Target, the C-terminal peptidase M15A domain protein of an unclassified Candidatus Gastranaerophilales bacterium: MTHPTVTIENFTIETELQCRCGCKRYNFDNEYLIRLQAFRYLLNKGLTVTSGGRCVKHNKAVGGVDTSCHQCETKKATACDVTNGNCEEIYKKACASGLFNEVIWYVKRNIVHLGLDRNQRGNFFQINK

Starting minibinder, 86 residues: MKEYKFNGIKFTKEDLKRLYPLIDIVLKLADSKPIELVIPFLESMGENENSKYSKKDIKFLIIILKSLNSPKQRKKFKKKIKKIVQ

Computed backbone of the complex, before any changes:
């Protein structure tokens, strides 16, 4: 039985979750959306999504690999880049939560990548200085 | 030490303190999301070797989620646990 795309609170489809290239593609994995919602509740502070799903063209334009968890055209997206001004807290809590297996804090860009890569064994947690 | 029993499962106050943030999250999800999507999420957390939550912890949360059928019941349960862990 297929489930419709789940609705989550505190995030805006048009400005945050759908592809930012203008194609308006919105194609997220439901379990990922549940995990993102759970993380928002766990953090209990605002989060801004700076990059959500990416169509194939946009993913290439930003330097993403074809298998990127952000890619949402040929597969459902399972990643968002987020920030709220305290990325150290976001990173530490995301790594401790068990909600994501791919967590990268891009220090210079002041964002944290929150990914769920089902093809990845174990966790990839990185501080990218 | 004092133990609290829920559906045949025993927990200390320290266990409930450790679990309370996840209990809070799960009950909030149950109020707004289909339970059919929440249960698989919990199951995958119990299979994560790096998780802070044991398989016992996850089994408990699934049992609670299935046994509390309304927002009112979930709110009452949350209040009960909150009083224990304060």
């Amino acid at each position: 039985m297929t489930h419709p795309t789940v609705t989550i609170e505190n995030f805006t489809i048009e400005t945050e979750l759908q592809c930012r290239c203008g194609c308006k593609r919105y194609n997220f994995d439901n379990e990922y959306l549940i995990r993102l919602q759970a993380f928002r509740y766990l953090l209990n502070k605002g989060l801004t999504v700076t990059s959500g799903g990416r169509c194939v063209k946009h993913n290439k334009a930003v330097g993403g690999v074809d298998t990127s968890c952000h890619q949402c055209e040929t597969k459902k997206a399972t990643a968002c880049d987020v920030t709220n001004g305290n990325c150290e807290e976001i990173y530490k809590k995301a790594c401790a939560s068990g909600l994501f297996n791919e967590v990268i804090w891009y220090v210079k860009r002041n964002i944290v990548h929150l990914g769920l890569d089902r093809n990845q064994r174990g966790n990839f947690f990185q501080i990218n200085k | 030490m004092k133990e609290y029993k829920f559906n045949g499962i025993k927990f200390t106050k320290e266990d409930l303190k450790r679990l309370y943030p996840l209990i809070d999250i799960v009950l909030k999800l149950a109020d707004s999301k289909p339970i059919e999507l929440v249960i698989p999420f919990l199951e995958s957390m119990g299979e994560n070797e790096n998780s802070k939550y044991s398989k016992k912890d996850i089994k408990f949360l699934i049992i609670i989620l299935k046994s509390l059928n309304s927002p009112k019941q979930r709110k009452k349960f949350k209040k009960k646990i909150k009083k224990i862990v304060q």

The site centers on a target helix bearing I34, R35, Q37, A38, Y41 and L42, flanked by loops around V6 and L99. The binder meets it with I25, K28 and L29 on helix 1, K33 in the following loop, and L37, F41 and S44 on helix 2. All structures and binding effects here are computed predictions, however plausible, and none is measured. Each variant edits the binder and is compared with the parent sequence, the best design so far.

## Variant 1

What do K28Y and F41L do together? Predicted binding is sharply reduced. In the parent, K28 lies against target Y41, and F41 against target I34, R35, A38 and L99. Leucine may cover that patch less fully, but the variant has no reliable pose to show it.

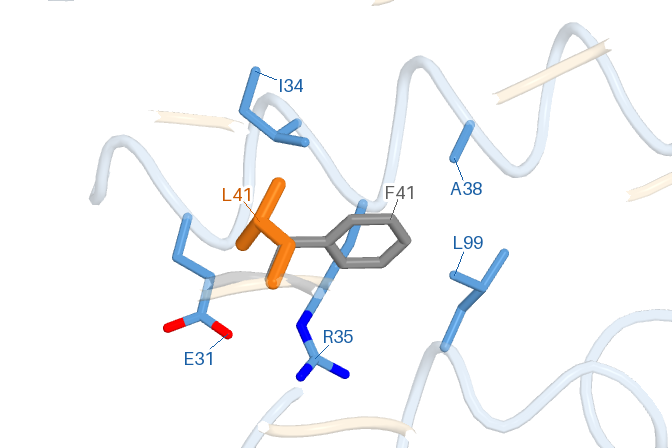
F41L is overlaid on the parent pose near target I34, R35 and L99, with the old side chain gray, the new orange and target residues blue. Throughout, dashed lines are the polar contacts of just the one model drawn; the description keeps to bonds found in a majority of the models.

## Variant 2

How do I25L, L29Q and K33R fare? The set is predicted to be strongly deleterious, and its placement is uncertain. Parent I25 meets target A38, Y41 and L42, L29 meets target I34 and Q37, and K33 hydrogen-bonds to the target T7 backbone. Polar glutamine may suit the greasy I34 surface poorly.

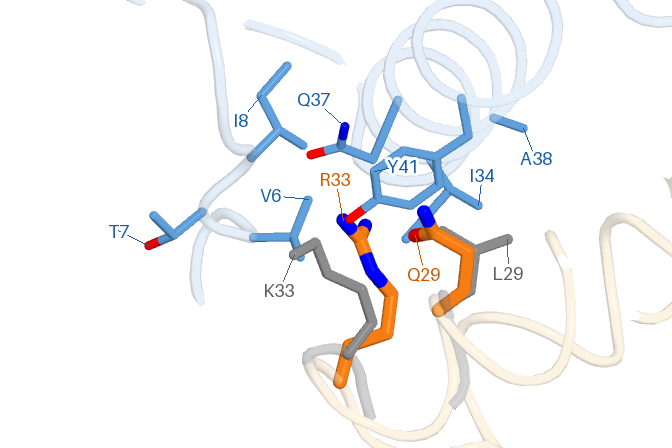
K33R and L29Q are overlaid on the parent pose near target T7, I34 and Q37.

## Variant 3

What about K28T with F41M? This is a poorer predicted binder, with no dependable pose. Threonine has less reach toward target Y41, and methionine replaces a rigid ring with a flexible chain beside target I34. Either could matter.

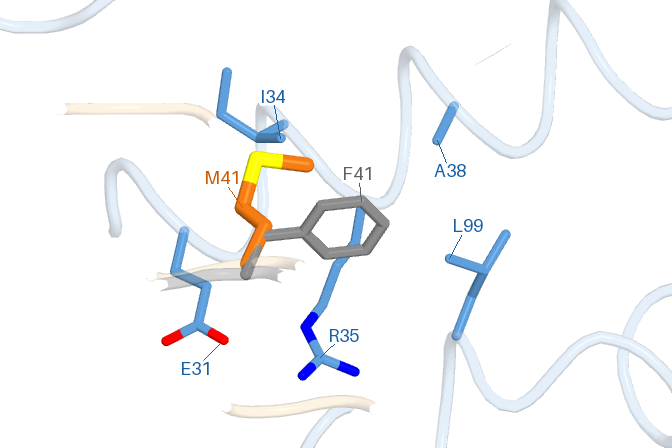
F41M is overlaid on the parent pose near target I34, R35 and L99.

## Variant 4

How does helix 1 take K28P and L29V? The variant is far inferior by the score and cannot be placed reliably. Proline tends to disrupt helices, and valine may fall short of target I34 and Q37, which L29 reaches.

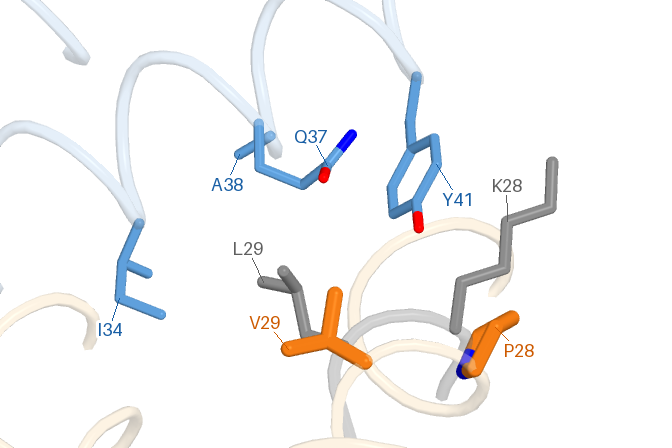
L29V and K28P are overlaid on the parent pose near target I34, Q37 and Y41.

## Variant 5

What follows from I25K and N50D? Predicted binding is greatly reduced, leaving the pose unresolved. Loop residue N50 only grazes target N123, whereas I25 sits against target A38, Y41 and L42. A charge on that nonpolar patch is plausibly costly, though it is not tested alone.

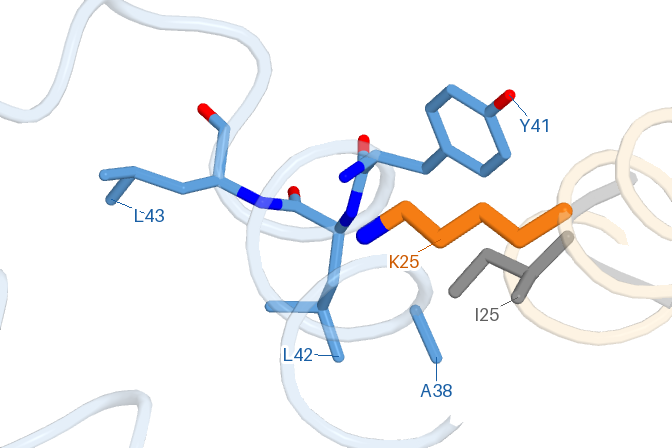
I25K is overlaid on the parent pose near target A38, Y41 and L42.

## Variant 6

What is the effect of K33I, E36Q and M45A? They give a much poorer predicted binder with no settled pose. Isoleucine cannot make the side-chain hydrogen bond of K33, while E36 and M45 only brush target H3 and the L99 loop, respectively. These contacts do not single out a cause.

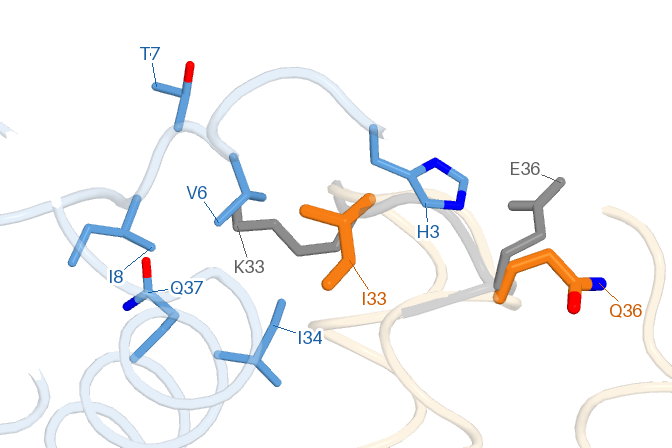
K33I and E36Q are overlaid on the parent pose near target H3, V6 and T7.

## Variant 7

How do K28V and F41K compare with the parent? They are predicted to be highly deleterious, and no trustworthy pose emerges. Valine shortens the side chain facing target Y41, and lysine puts a positive charge near target R35, probably a poor substitute for the ring.

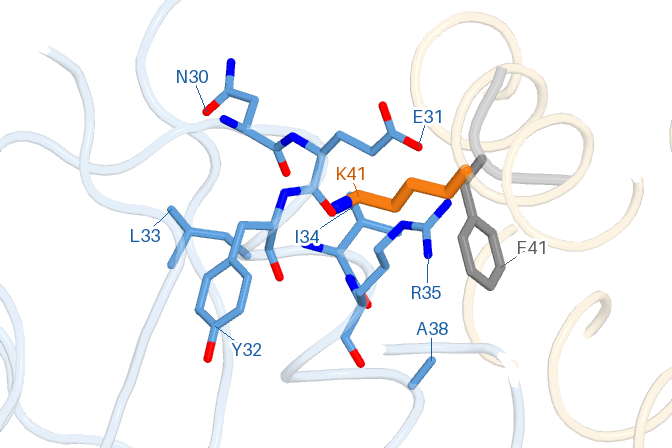
F41K is overlaid on the parent pose near target E31, I34 and R35.

## Variant 8

What happens with L29I and P34Q? Predicted binding is reduced, and the pose is doubtful. Isoleucine branches closer to the backbone than leucine and may fit target I34 and Q37 differently. Binder P34 hardly reaches target V6, but could stiffen its own loop.

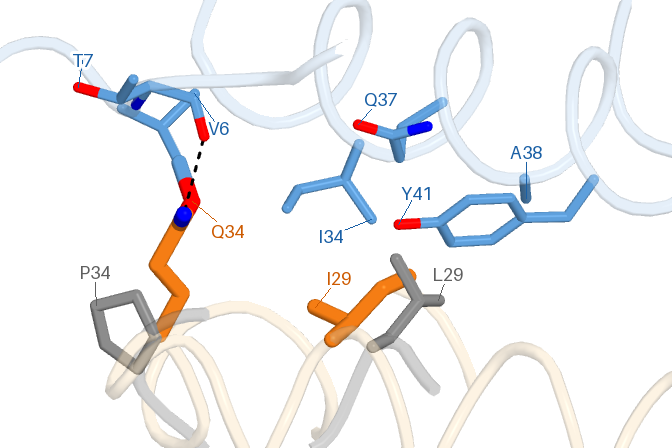
L29I and P34Q are shown near target V6, I34 and Q37.

## Variant 9

And P40A with N50S? The pair is inferior by the score and lacks a credible pose. P40, in helix 2, just skims target E31, as N50 does target N123. Such light contacts leave the result unexplained.

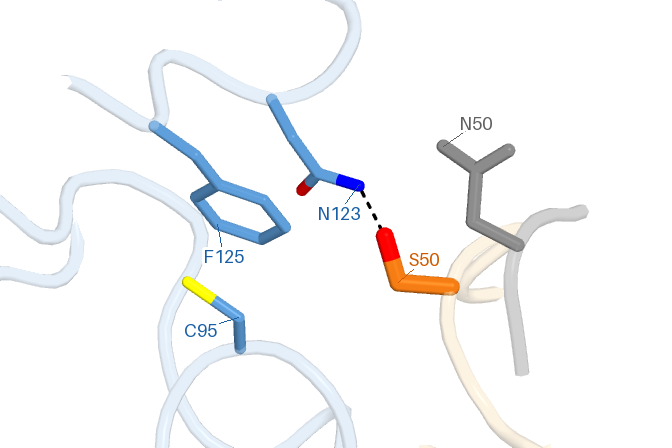
N50S is shown near target C95, N123 and F125.

## Variant 10

What do K33V and L37E bring? Predicted binding is greatly improved, and this becomes the parent sequence. V33 keeps lysine's contacts with target V6 and I34 but gives up I8 and the bond to T7. Where L37 rested against target H3, N30 and I34, E37 hydrogen-bonds to N30 and touches V6 and I34.

Binder S32 also gains a hydrogen bond to target Y41, which I25 no longer contacts. Glutamate may suit this partly polar edge by offering both a carbon stem and a bonding tip, but the two edits share the credit.

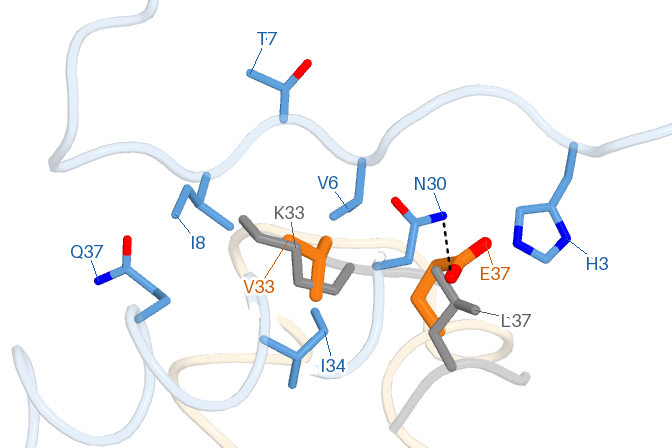
K33V and L37E are shown near target H3, V6, N30 and I34.

## Variant 11

How does the new parent respond to L29F, F41Y and S44I? The result is a far poorer predicted binder whose position is uncertain. Isoleucine removes the hydrogen bonds from S44 to target E31 and R35, while larger side chains at 29 and 41 may crowd target I34.

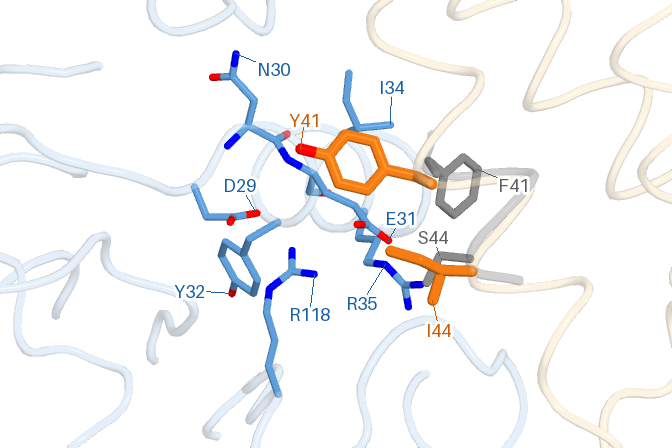
F41Y and S44I are overlaid on the parent pose near target E31, I34 and R35.

## Variant 12

What comes of S32D with F41M? Predicted binding is heavily reduced. M41 keeps the ring's partners and adds target A38, but D32 loses the bond to target Y41 and finds no lasting replacement. Binder V33 and E37 leave target V6, and E37 loses its bond to target N30. New contacts from binder I25, M45 and N48 apparently do not compensate.

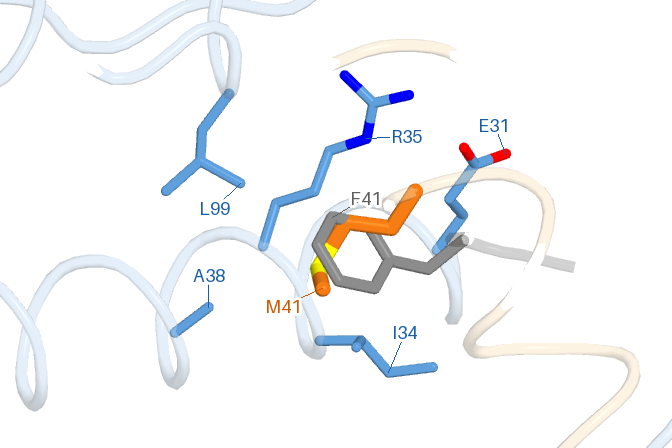
F41M is shown near target I34, R35, A38 and L99.

## Variant 13

Where do S44N, M45F and N50E lead? They are predicted to be strongly deleterious. Position 44 trades target E31 and R35 for the backbone of A96 and S97, and F45 moves onto target Y41 and L42. E50 forms salt bridges with target K45 and K93 but nears the like-charged E89. With V33 off target V6 and I34, and E37 no longer bonded to target N30, the binder seems to have shifted to a less favorable position.

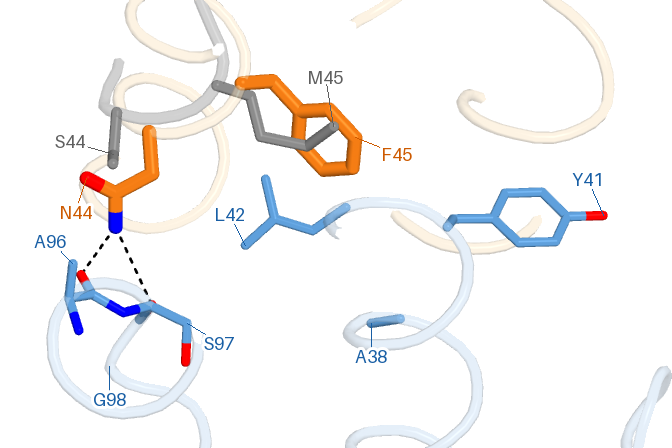
S44N and M45F are shown near target Y41, L42, A96 and S97, with the old binder overlaid on the new pose.

## Variant 14

What do P21E and K52G change? Predicted binding is essentially unchanged, so the parent stays. In helix 1, E21 reaches target L42, which proline did not, while loop position 52 has no persistent contact either way. Binder M45 gains contact with target G98 and L99, perhaps offsetting the loss of the bond from E37 to target N30.

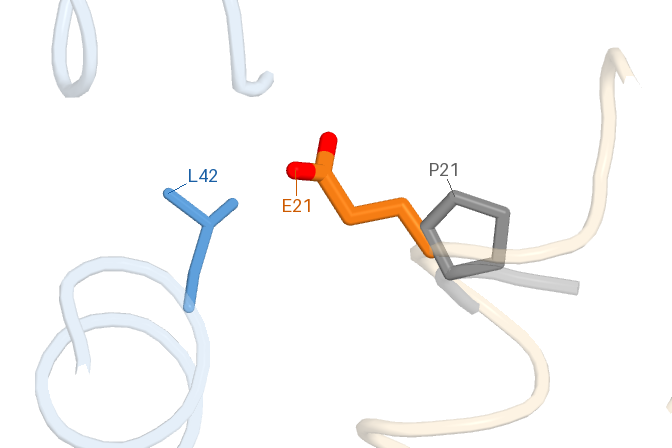
P21E is shown near target L42.

## Variant 15

What if P21E comes with S32V and S44N? The combination is predicted to be beneficial, and all three edits enter the parent sequence. E21 again meets target L42. V32 exchanges serine's bond to target Y41 for contact with target I8 and E9. N44 bonds to and lies against target E31, giving up R35, and E37 switches its bond from target N30 to H3. Valine's nonpolar contact may help, but no edit is isolated, and S44N also appears in an inferior variant.

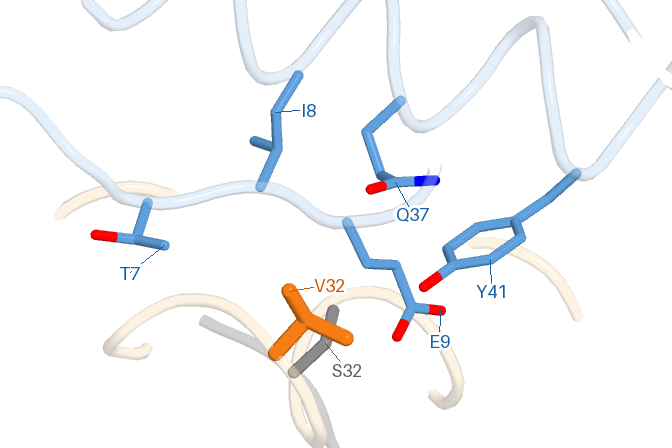
S32V is shown near target I8, E9 and Y41.

## Variant 16

How do E21M and E37D perform? The variant is much inferior by the score, with no convincing pose. Methionine removes the charge beside target L42. Aspartate keeps its charge but is one carbon shorter, possibly too short to bond to target H3 while touching V6.

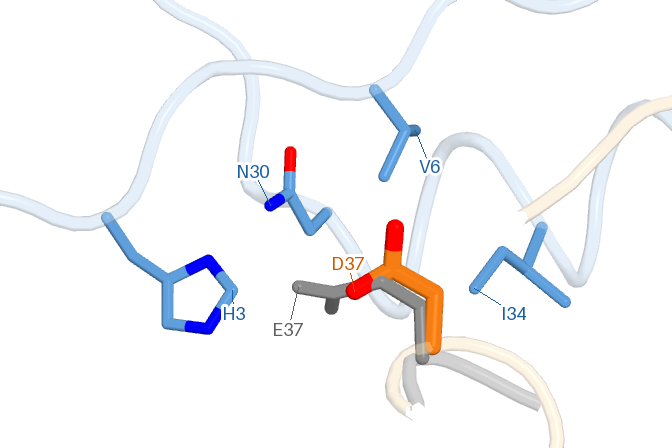
E37D is overlaid on the parent pose near target H3, V6 and N30.

## Variant 17

What results from V33Q and V38Y? Predicted binding is steeply reduced, and placement is unreliable. In this parent, both valines only lightly touch target I34, with V33 also near the target V6 loop. Larger side chains may not fit, though the contacts cannot confirm that.

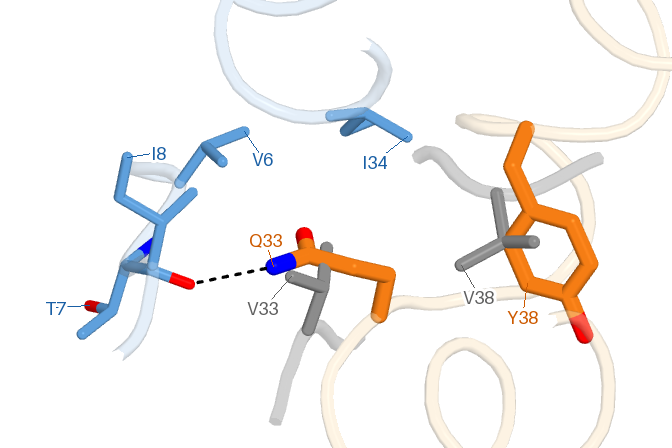
V33Q and V38Y are shown near target V6, I8 and I34.

## Variant 18

What about K5D and S51N? This is a better predicted binder, and it becomes the parent sequence. Neither position, in strand 1 and a loop respectively, holds a steady target contact before or after. However, binder N48 now touches target G98 and hydrogen-bonds to target N123 and the F100 backbone. The effect is probably indirect, perhaps through loop shape or overall charge.

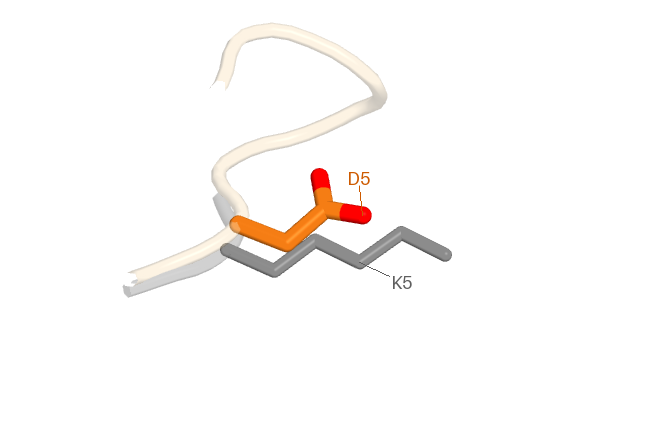
K5D is shown with no target residue close enough to draw.

## Variant 19

How do E37S, F41K and M45E fare? Predicted binding is severely reduced, with no clear pose. Serine probably cannot reach target H3 as glutamate does, lysine replaces the ring against target I34, R35 and L99, and glutamate adds charge where M45 grazes target R35.

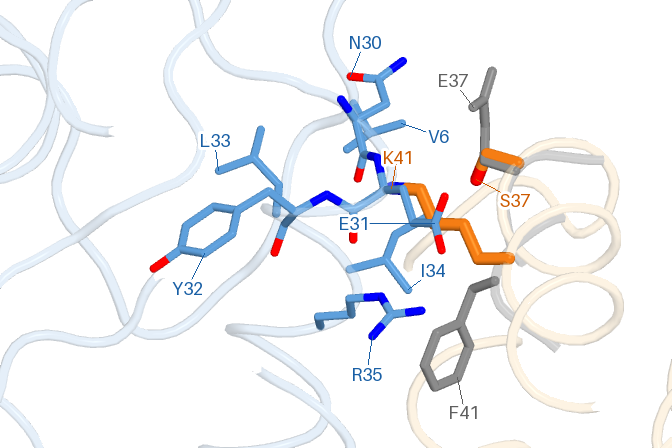
F41K and E37S are overlaid on the parent pose near target V6, I34 and R35.

## The resulting design

Variant 18 is the best overall, carrying K5D, P21E, S32V, K33V, L37E, S44N and S51N. Its predicted binding is greatly improved over the start, and its interface is modelled with confidence.

Final sequence: MKEYDFNGIKFTKEDLKRLYELIDIVLKLADVVPIEEVIPFLENMGENENNKYSKKDIKFLIIILKSLNSPKQRKKFKKKIKKIVQ

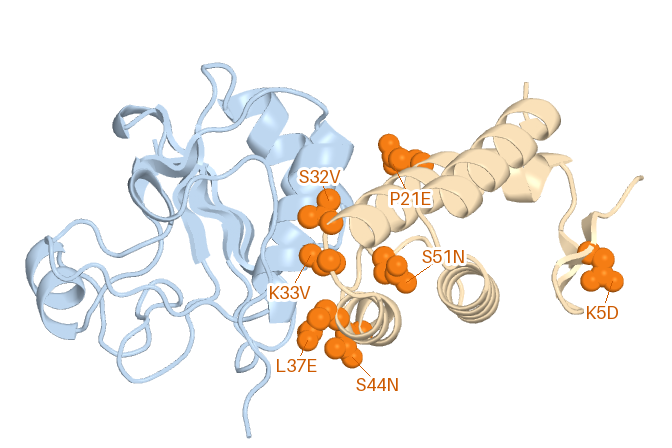
The whole final complex shows the target in pale blue and the binder in pale orange, with changed side chains as orange spheres.

## What this target wants

The predictions favor a nonpolar center: binder I25 against target A38 and L42, L29 against target I34, Q37 and Y41, and F41 against target I34, R35 and L99, with K28 alongside target Y41. Every variant altering these positions is inferior, although each carries more than one edit.

Around that center, they favor compact valines at 32 and 33 facing the target loop from V6 to E9, and glutamate at 21 beside target L42. Polar partners complete the rim: a long glutamate at 37 for target H3, asparagine at 44 for target E31, and binder N48, E49 and N50 bonding to target N123 and the backbone of F100 and C95.

The predictions argue against charge at 25 or 41, proline at 28, shortening E37 and enlarging the valines at 33 and 38. They also discourage buying new contacts at the cost of the hold near target V6 and I34.